Biochemist: The target is a winged helix-turn-helix transcriptional regulator from Roseobacteraceae, and the starting binder is an antibody Fv, with each chain numbered sequentially from its first residue.
Target: MSTDQTIARSFNALAHPRRVRLFRLLIETPERGTSVTALQIATGFEKAALLHHLTVMERAGLITRRRRGSSVAQAITPGPLAAAMAEVTSLTRSATPAVRAV
Starting binder: VH: EVQLQQSGAELVRAGSSVKMSCKASGYTFTDYYMNWVKQRPGQGLEWIGYIDPENGDTKYNEKFKGKTTLTVDKSSSTAYMQLRSLTSEDSAVYFCARSLKDDLSPFFDYWGQGTTLTVSS VL: DIQMTQTTSSLSASLGDRVTISCRASQDVGWLLNWYQQKPDGTVKLLIYYRDNLQSGVPSRFSGSGSGTDYSLTISNLEQEDIATYFCQQSYSTPATFGGGTKLEIK

The predicted pose of the binder on its target:
């Protein structure tokens, strides 16, 4: 997968208000994760819509699913997004030389 | 209209056992976990464990393993808690409380009225 | 086990007051914190689930907030029926654990 495709997929994971809402919840329980049921209760999203958004985030590498007993926890894995943000930030700083001096 | 009706107060001797009940109505009994919570006078609340009424599976707080046995009767929509080898430390109010079937992030949306247990020497 | 601490065991306030009840967790529990009300007759009901979600039938004068280890339940316009003991409870790890309670009294 190209660097351009990786960046695009990472930002697409958050290119929806509902996915930003989910990210805000998931980042508060990063290694533990959270069940689909708890996310549904906390957000009020319809289950089909919630599963769709979680799938988009999983395909981008932003979340990982982990079995916890009879439940499946959705756990944030922010590495790919953090790398994409760092790359975009670096490119932006190149266009503003005074910022790069730091 | 969810209601959890608990059995009446119990006065029992130390060393004996007691079994108390929690009858559920107003919802599908097998769709939710039934939890039990202990409250000693002047103390906080302690989670004891839950039972899945569908299949009888249980999970216990380690503090209460060996002390408690949780069971259900699906046909009467009733959950039971048995406490054994009673001591004065078991004197408390015991609540049943409902939760969604999600053992990762439980909260207790409906509570019974409580059953007072007094253990005499 | 996660320890839940409500350092204020009793609190007195006047009708109409804004009251804040505090709860501290021994570790970060994120949004996985709940609040319960126990009336003087011993009956318990859920007020707030998952930090800031109001249970159905609970008056809007109740609200929850907090993050990390520090959480608050706020009653914006204290009424006579709010005389009760208030408990926090974490949903972050097993076993579920509760604070020691804060008894609210009307002056």
């Amino acid at each position: 997968m190209s660097t351009d495709q990786t960046i695009a997929r990472s930002f697409n994971a958050l290119a929806h208000p509902r996915r930003v809402r989910l990210f805000r919840l998931l980042i508060e329980t990063p290694e533990r994760g959270t069940s689909v049921t708890a996310l549904q209760i906390a957000t009020g999203f319809e289950k089909a819509a919630l599963l769709h958004h979680l799938t988009v985030m999983e395909r981008a590498g932003l979340i990982t699913r982990r079995r916890r007993g009879s439940s499946v926890a959705q756990a944030i894995t922010p590495g790919p997004l953090a790398a994409a943000m760092a790359e975009v930030t670096s490119l932006t700083r190149s266009a503003t030389p005074a910022v790069r001096a730091v | 209209e969810v209601q959890l009706q608990q059995s009446g107060a119990e006065l029992v001797r130390a060393g004996s056992s007691v079994k108390m009940s929690c009858k559920a109505s107003g919802y599908t009994f097998t769709d939710y976990y039934m939890n039990w919570v202990k409250q000693r006078p002047g103390q906080g609340l302690e989670w004891i464990g839950y039972i899945d009424p569908e299949n009888g599976d249980t999970k216990y707080n380690e503090k209460f393993k060996g002390k408690t046995t949780l069971t259900v009767d699906k046909s009467s929509s009733t959950a039971y808690m048995q406490l054994r080898s009673l001591t004065s430390e078991d004197s408390a109010v015991y609540f049943c409380a409902r939760s969604l079937k999600d053992d990762l992030s439980p909260f207790f949306d409906y509570w019974g009225q409580g059953t007072t247990l007094t253990v005499s020497s | 086990d996660i320890q839940m601490t409500q350092t204020t065991s009793s609190l007195s306030a006047s009708l109409g007051d804004r009251v804040t009840i505090s709860c501290r967790a021994s570790q970060d529990v994120g949004w996985l914190l709940n609040w319960y009300q126990q009336k003087p007759d011993g009956t318990v009901k859920l007020l707030i689930y998952y930090r800031d979600n109001l249970q159905s039938g609970v008056p809007s004068r109740f609200s929850g907030s907090g993050s990390g280890t520090d959480y608050s339940l706020t009653i914006s316009n204290l009424e006579q029926e709010d005389i009760a003991t208030y408990f926090c409870q974490q949903s972050y790890s097993t076993p579920a654990t509760f604070g020691g309670g804060t008894k609210l009294e009307i002056k």
Structures and outcomes here are all computed, not measured, so real experiments might show different effects on binding. The first candidate carries two replacements in CDR-H3, H:D103->P and H:P106->I. H:D103 hydrogen-bonds the target's S71, while H:P106 has no steady target contact. Does the pair leave binding intact?

Structural biologist: Yes, and it is predicted to improve it, so this becomes the best design so far. H:P103 only grazes the target's S70 and S71, and H:I106 still touches nothing steadily. A hydrogen bond is lost, so the contacts don't explain the gain, and the two replacements can't be credited separately.

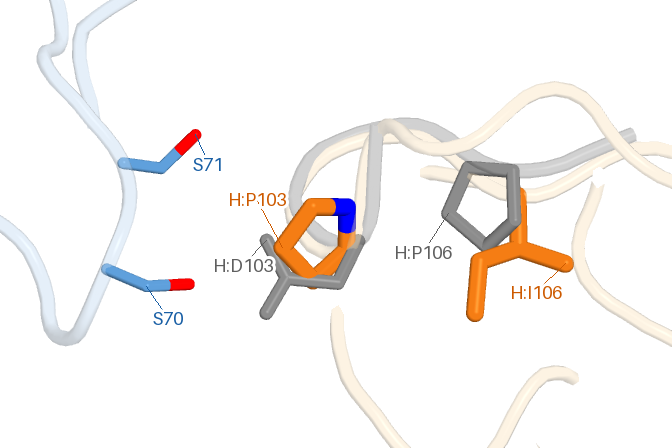
Close-up of H:D103->P and H:P106->I near the target's S70 and S71, with the old side chains gray, the new ones orange and the target's residues blue. These views use one predicted model apiece and draw its polar contacts as dashes; only those that persist from model to model count as bonds in the text.

Biochemist: Next is L:G30->N in CDR-L1, where the glycine lightly brushes the target's E28. Would the L:G30->N variant be a stronger or a weaker candidate for binding the target?

Structural biologist: Weaker, it seems, and by a wide margin in the predictions; the best design stays as it was. The model doesn't settle on an interface for this variant, so there are no new contacts to read. Perhaps the site has little room for anything larger than glycine.

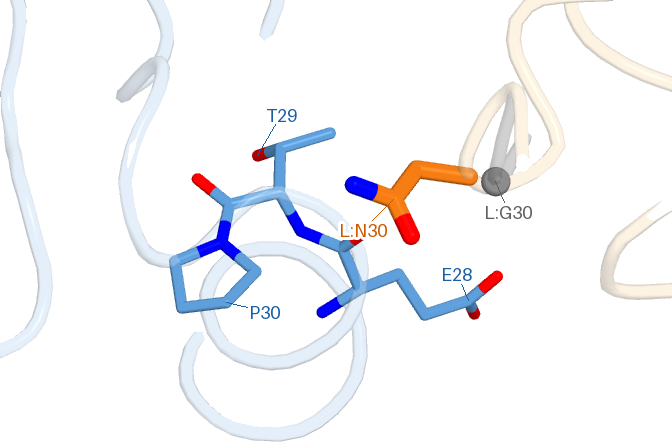
Close-up of L:G30->N, laid onto the earlier design's pose, with the target's E28, T29 and P30.

Biochemist: Two positions along CDR-L1, L:L32 lies against the target's R32. Does L:L32->Y disrupt the binder's association with the target?

Structural biologist: No, association is predicted to be essentially unaffected, and the best design is kept. L:Y32 rests on the target's T29 and R32 and hydrogen-bonds R32 and T34. Meanwhile H:S105 loses its hydrogen bond to R32. The gain and the loss may roughly cancel.

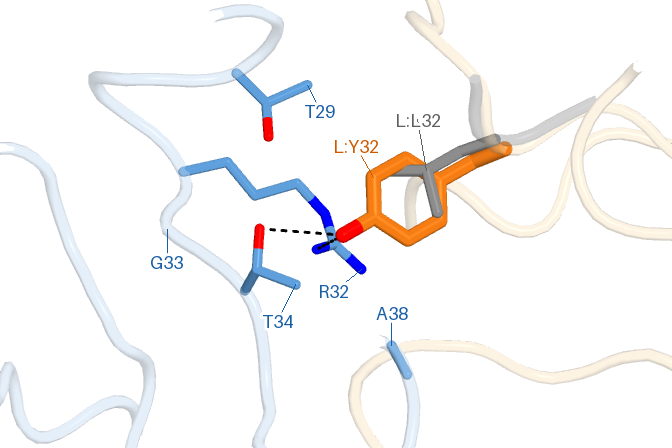
Close-up of L:L32->Y with the target's T29, R32, G33, T34 and A38.

Biochemist: Now two neighbours in CDR-H3, H:L104->V with H:S105->T. H:L104 nestles against the target's R68, S71 and A73, and its backbone hydrogen-bonds R32. H:S105 hydrogen-bonds R32 as well. I'm tempted to drop this pair from the panel. Would that mean missing a better binder?

Structural biologist: No, drop it; binding is predicted to decline, though not drastically. H:T105 keeps the hydrogen bond to R32, but H:V104 merely skims R32 and R68. Valine is smaller than leucine, so it probably fills the site less well. The best design is unchanged.

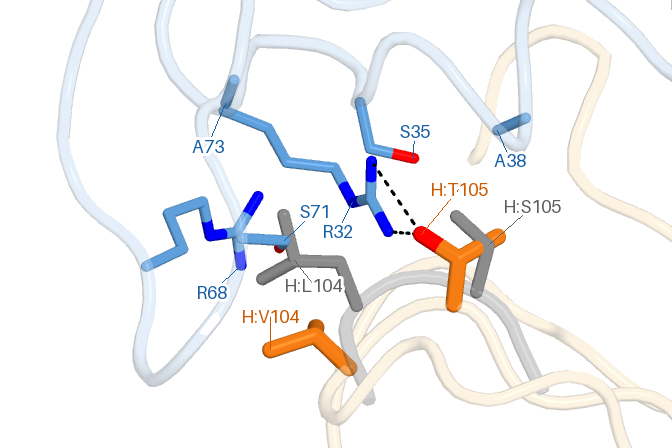
Close-up of H:L104->V and H:S105->T with the target's R32, S35, A38, R68, S71 and A73.

Biochemist: The next candidate brings two positive charges to the light chain, L:L32->R in CDR-L1 and L:Y50->K in CDR-L2. L:L32 sits on the target's R32, and L:Y50 covers A38, I41 and A42. Do they leave binding intact?

Structural biologist: No, the predictions have them impairing it severely, so the best design stands. No dependable new contacts emerge. An arginine facing the target's R32 would meet like charge, and a lysine suits a nonpolar patch poorly. Either could be to blame, since they were changed together.

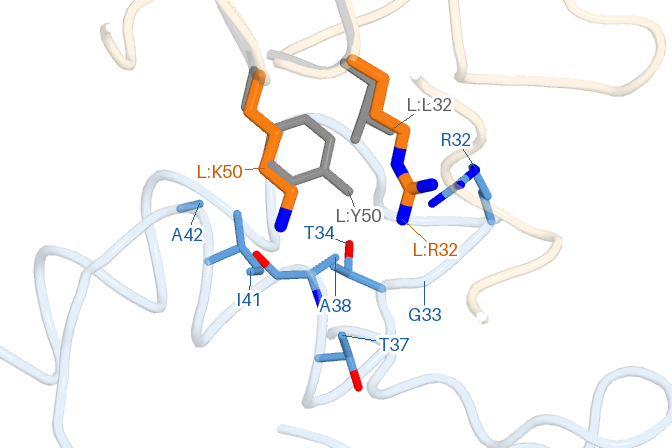
Close-up of L:L32->R and L:Y50->K, laid onto the earlier design's pose, with the target's R32, G33, T34, T37, A38, I41 and A42.

Biochemist: H:L104->I comes paired with L:Y92->G in CDR-L3. H:L104 has the contacts we described, and L:Y92 lies on the target's T29 and R32 while its backbone hydrogen-bonds R32. Would this variant be a stronger or a weaker candidate for binding the target?

Structural biologist: Weaker, it seems, with a large predicted loss, and the best design remains in place. H:I104 still covers R68, S71 and A73, but its backbone bond to R32 is gone. L:G92 keeps its own backbone bond and loses the ring's contacts. H:S105, L:L32 and L:S91 also let go of R32, which outweighs small gains: H:P103 against S71, L:W31 against L39 and a backbone bond from L:D28 to R32. Losing the aromatic ring is a likely contributor, but the pair hides its share.

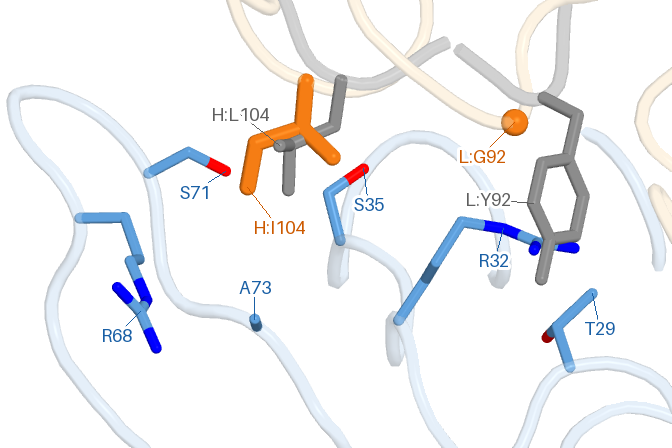
Close-up of H:L104->I and L:Y92->G with the target's T29, R32, S35, R68, S71 and A73.

Biochemist: L:Y92 changes again, this time L:Y92->L, together with H:D102->G in CDR-H3. H:D102 hydrogen-bonds the target's S35 and lies against T37. Does this combination disrupt the binder's association with the target?

Structural biologist: Yes, association is predicted to be badly disrupted, and the best design carries on unchanged. The modelled interface is too uncertain to list contacts. Glycine has no side chain to reach S35, and leucine has no aromatic ring to set on R32; both may matter, but this candidate can't separate them.

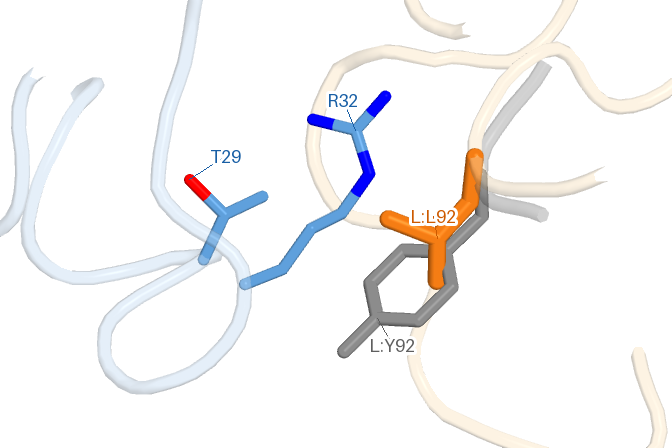
Close-up of L:Y92->L, laid onto the earlier design's pose, with the target's T29 and R32.

Biochemist: In CDR-L2, L:N53 makes only slight contact with the target's A42. I'm tempted to drop L:N53->D from the panel. Would that mean missing a better binder?

Structural biologist: No, drop it; binding is predicted to fall steeply, and the best design holds. No reliable contacts can be given for L:D53. The two side chains are close in size, so the added negative charge, next to a nonpolar alanine, is the likelier problem.

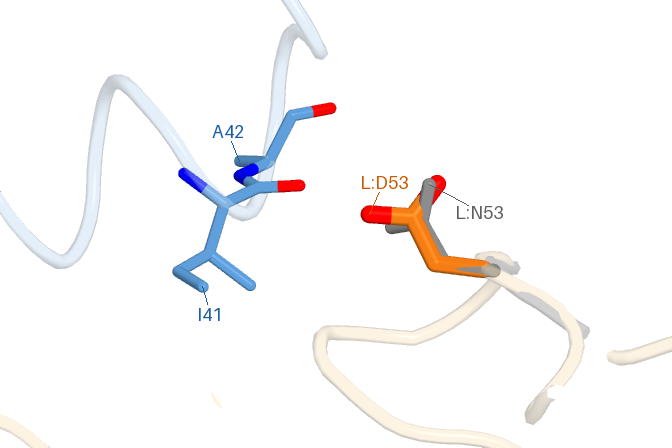
Close-up of L:N53->D, laid onto the earlier design's pose, with the target's I41 and A42.

Biochemist: Back to CDR-H3 for H:L104->R on its own. The leucine touches R68, S71 and A73, with its backbone bonded to R32. Does the replacement leave binding intact?

Structural biologist: No, it is expected to impair binding greatly, so the best design is retained. The variant's contacts can't be placed with any assurance. The likely reason is charge: the target already has R32 and R68 here, and another arginine would be repelled.

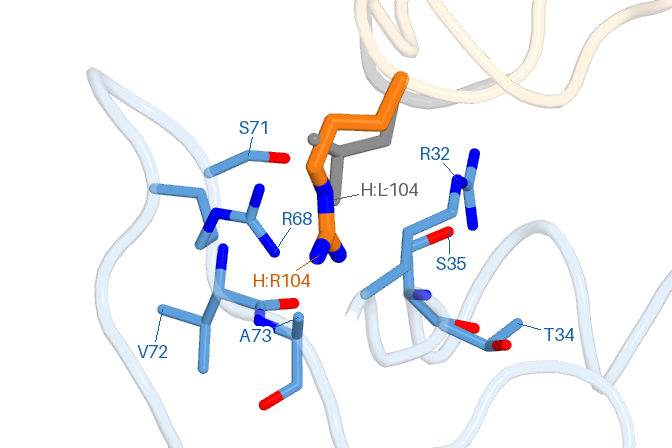
Close-up of H:L104->R, laid onto the earlier design's pose, with the target's R32, T34, S35, R68, S71, V72 and A73.

Biochemist: Two replacements away from the contact surface follow, H:Y33->W in CDR-H1 and L:A96->P in CDR-L3. Neither old residue has a steady target contact. Would this variant be a stronger or a weaker candidate for binding the target?

Structural biologist: Weaker, it seems, and far weaker by prediction; the best design is not replaced. The model offers no trustworthy interface, and the old contacts don't explain the drop. An indirect effect on the shape of the loops is possible, from either change.

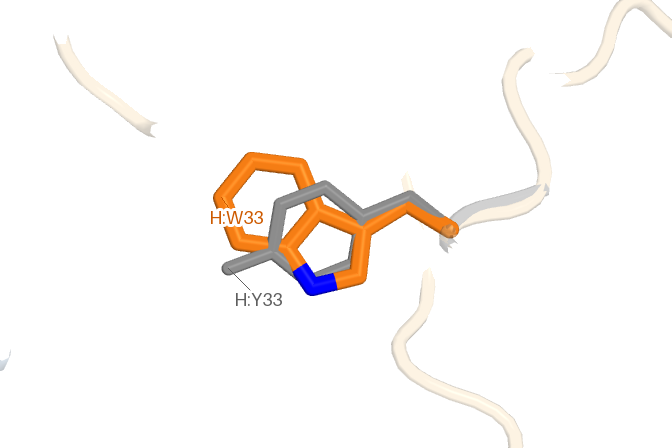
Close-up of H:Y33->W, laid onto the earlier design's pose, with no target residue close enough to be drawn.

Biochemist: H:D102, which bonds to the target's S35 and sits on T37, is now changed alone. Does H:D102->Q disrupt the binder's association with the target?

Structural biologist: Yes, association is strongly disrupted in the predictions, and the best design stays put. No firm contacts are modelled for H:Q102. Glutamine is still polar, but it is longer and has no negative charge, so the site probably needs aspartate's charge, its size or both.

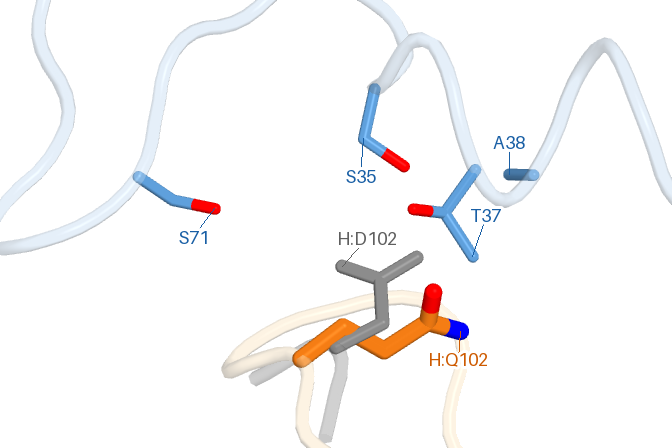
Close-up of H:D102->Q, laid onto the earlier design's pose, with the target's S35, T37, A38 and S71.

Biochemist: H:P103->E is combined with L:N53->L. The proline grazes the target's S70 and S71, and the asparagine has its faint contact with A42. I'm tempted to drop this pair from the panel. Would that mean missing a better binder?

Structural biologist: No, it is predicted to bind about the same, and the best design is kept. H:E103 settles on G69 and hydrogen-bonds the backbone of S70, while L:L53 covers A42. In exchange, H:S105 loses its bond to R32 and L:Y92 its contact with T29. New contacts at the edge may simply be paid for by losses around R32.

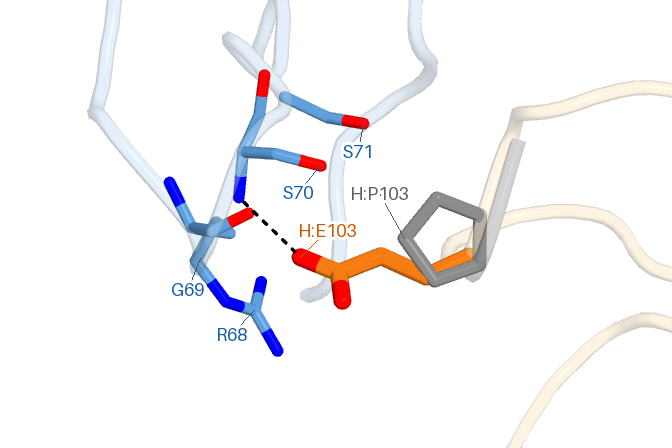
Close-up of H:P103->E with the target's R68, G69, S70 and S71.

Biochemist: H:L100, also in CDR-H3, rests on the target's I41. Does H:L100->V leave binding intact?

Structural biologist: Yes, and it is predicted to improve it, so this variant becomes the best design so far. H:V100 keeps the contact with I41. A smaller nonpolar side chain may simply fit better there, though the contacts alone don't show why.

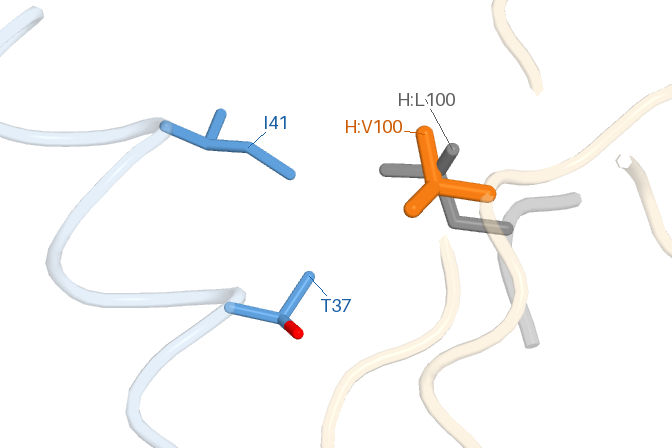
Close-up of H:L100->V with the target's T37 and I41.

Biochemist: From that new best, the next candidate combines H:V100->P with H:P103->D, which restores the starting aspartate. The valine lies on I41, and the proline just reaches S71. Would this variant be a stronger or a weaker candidate for binding the target?

Structural biologist: Neither; it seems equivalent in the predictions, so the best design is unchanged. H:P100 still covers I41, and H:D103 hydrogen-bonds S70 and S71. Those added polar contacts bring no visible net gain, and any opposing effects of the two changes can't be separated.

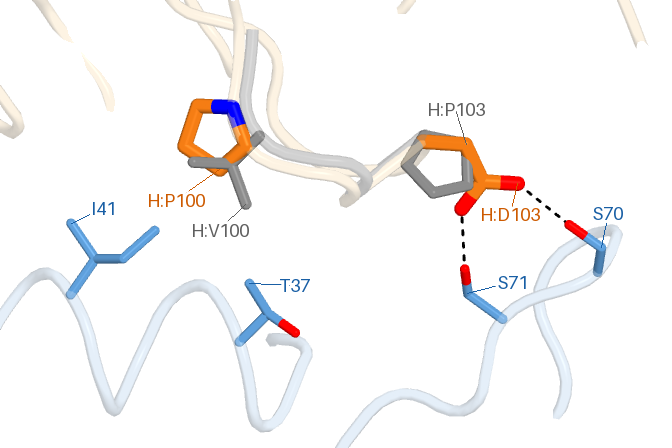
Close-up of H:P103->D and H:V100->P with the target's T37, I41, S70 and S71.

Biochemist: In CDR-L3, L:S91 hydrogen-bonds the target's R32 through its backbone. Does L:S91->L disrupt the binder's association with the target?

Structural biologist: No, association is predicted to be about unaffected, and the best design remains. L:L91 makes the same backbone bond, which doesn't depend directly on the side chain. H:P103 now leans on S71, and H:L104 on S35 and A73, without a clear benefit.

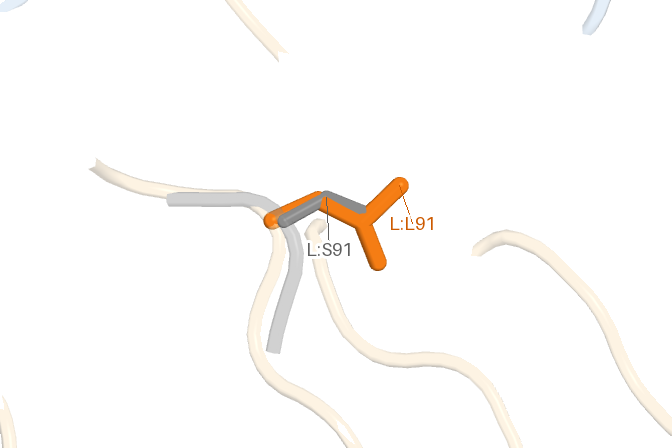
Close-up of L:S91->L, with no target residue close enough to be drawn.

Biochemist: The same serine changes again in L:S91->I, alongside L:W31->V in CDR-L1. L:W31 covers the target's L25, E28, T34, A38 and A42, and its side chain hydrogen-bonds the backbone of L25. I'm tempted to drop this pair from the panel. Would that mean missing a better binder?

Structural biologist: No, drop it; binding is predicted to decline sharply, leaving the best design in place. The variant's interface isn't resolved. Valine is much smaller than tryptophan and can't form that side-chain hydrogen bond, so L:W31->V is the likelier cause, though L:S91->I isn't cleared.

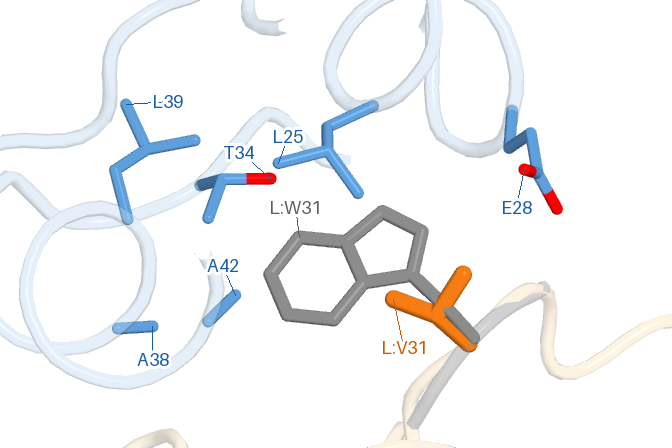
Close-up of L:W31->V, laid onto the earlier design's pose, with the target's L25, E28, T34, A38, L39 and A42.

Biochemist: Next, H:L104->T with L:Y92->E. In the best design so far, H:L104 touches R68 and S71 and its backbone bonds to R32; L:Y92 covers T29 and R32, also with a backbone bond to R32. Do these replacements leave binding intact?

Structural biologist: No, they are predicted to impair binding heavily, and the best design stands. Nothing definite can be said about new contacts. Threonine is smaller and more polar than leucine, and glutamate lacks tyrosine's ring; its negative charge near R32 evidently doesn't rescue the pair.

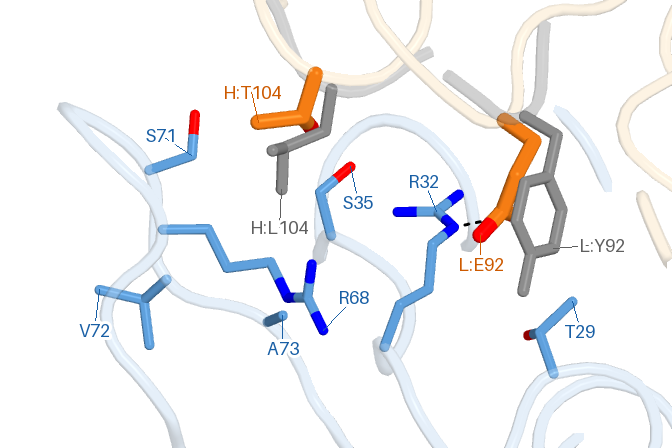
Close-up of H:L104->T and L:Y92->E with the target's T29, R32, S35, R68, S71, V72 and A73.

Biochemist: H:L104->F arrives with L:L32->S. The first leucine has the contacts just given, and the second lies against R32. Would this variant be a stronger or a weaker candidate for binding the target?

Structural biologist: Weaker, it seems, again by a large predicted margin, and the best design isn't displaced. The new contacts remain undetermined. Phenylalanine may be too bulky for the leucine's place, and serine gives up nonpolar surface; their shares are unknown.

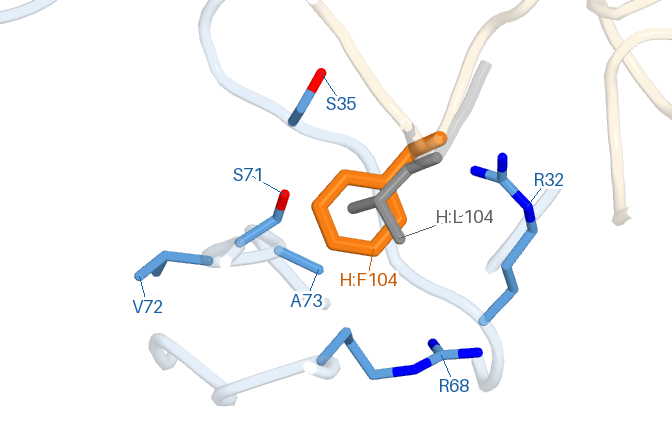
Close-up of H:L104->F, laid onto the earlier design's pose, with the target's R32, S35, R68, S71, V72 and A73.

Biochemist: Which design finishes as the overall best?

Structural biologist: The one carrying H:D103->P, H:P106->I and H:L100->V. It is predicted to bind far better than the starting binder, though its modelled interface is only moderately certain.
Final binder: VH: EVQLQQSGAELVRAGSSVKMSCKASGYTFTDYYMNWVKQRPGQGLEWIGYIDPENGDTKYNEKFKGKTTLTVDKSSSTAYMQLRSLTSEDSAVYFCARSVKDPLSIFFDYWGQGTTLTVSS VL: DIQMTQTTSSLSASLGDRVTISCRASQDVGWLLNWYQQKPDGTVKLLIYYRDNLQSGVPSRFSGSGSGTDYSLTISNLEQEDIATYFCQQSYSTPATFGGGTKLEIK

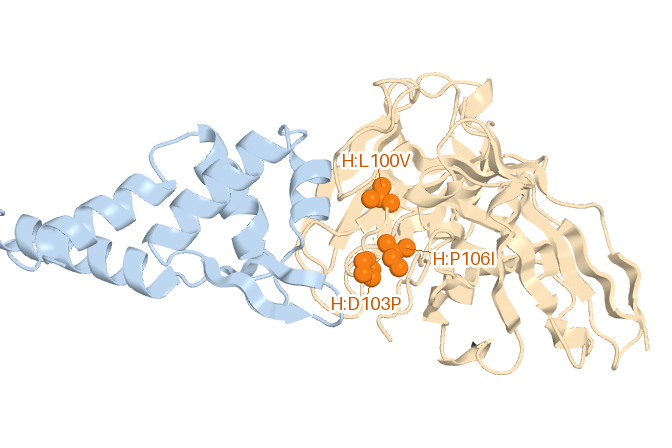
The whole final complex, with the target pale blue, the binder pale orange and the side chains that differ from the start shown as orange spheres.

Biochemist: So what does this target want from a binder?

Structural biologist: The predictions favor a nonpolar and aromatic surface over the target's helices, with precise polar contacts around R32 and S35. On the light chain, L:W31 and L:Y50 cover the patch around A38 and A42, and L:Y49 reaches I41. Large aromatics look suited there, although L:W31 and L:Y50 were only changed in pairs and L:Y49 never was. L:R51 pairs with E28 in a salt bridge, a sensible contact to keep, though untested.

Around R32, L:Y92 is best left aromatic: glycine, leucine and glutamate all accompany large losses, each with a second change. L:L32 tolerates tyrosine, while arginine and serine appear only in failing pairs. L:S91 accepts leucine, as its contact comes from the backbone.

On the heavy chain, H:D102 is the clearest demand, since glutamine alone is predicted to be very costly. H:L104 should stay leucine: arginine alone fares badly, and valine, isoleucine, threonine and phenylalanine all sit in losing pairs. H:V100 wants a modest nonpolar side chain against I41. H:103 is forgiving, and extra hydrogen bonds there bring no clear gain.

Above all, avoid new positive charge near R32 and R68, a negative charge at L:N53, and anything larger than glycine at L:G30 without checking it first. Residues with no target contact deserve care too, as H:Y33->W with L:A96->P shows.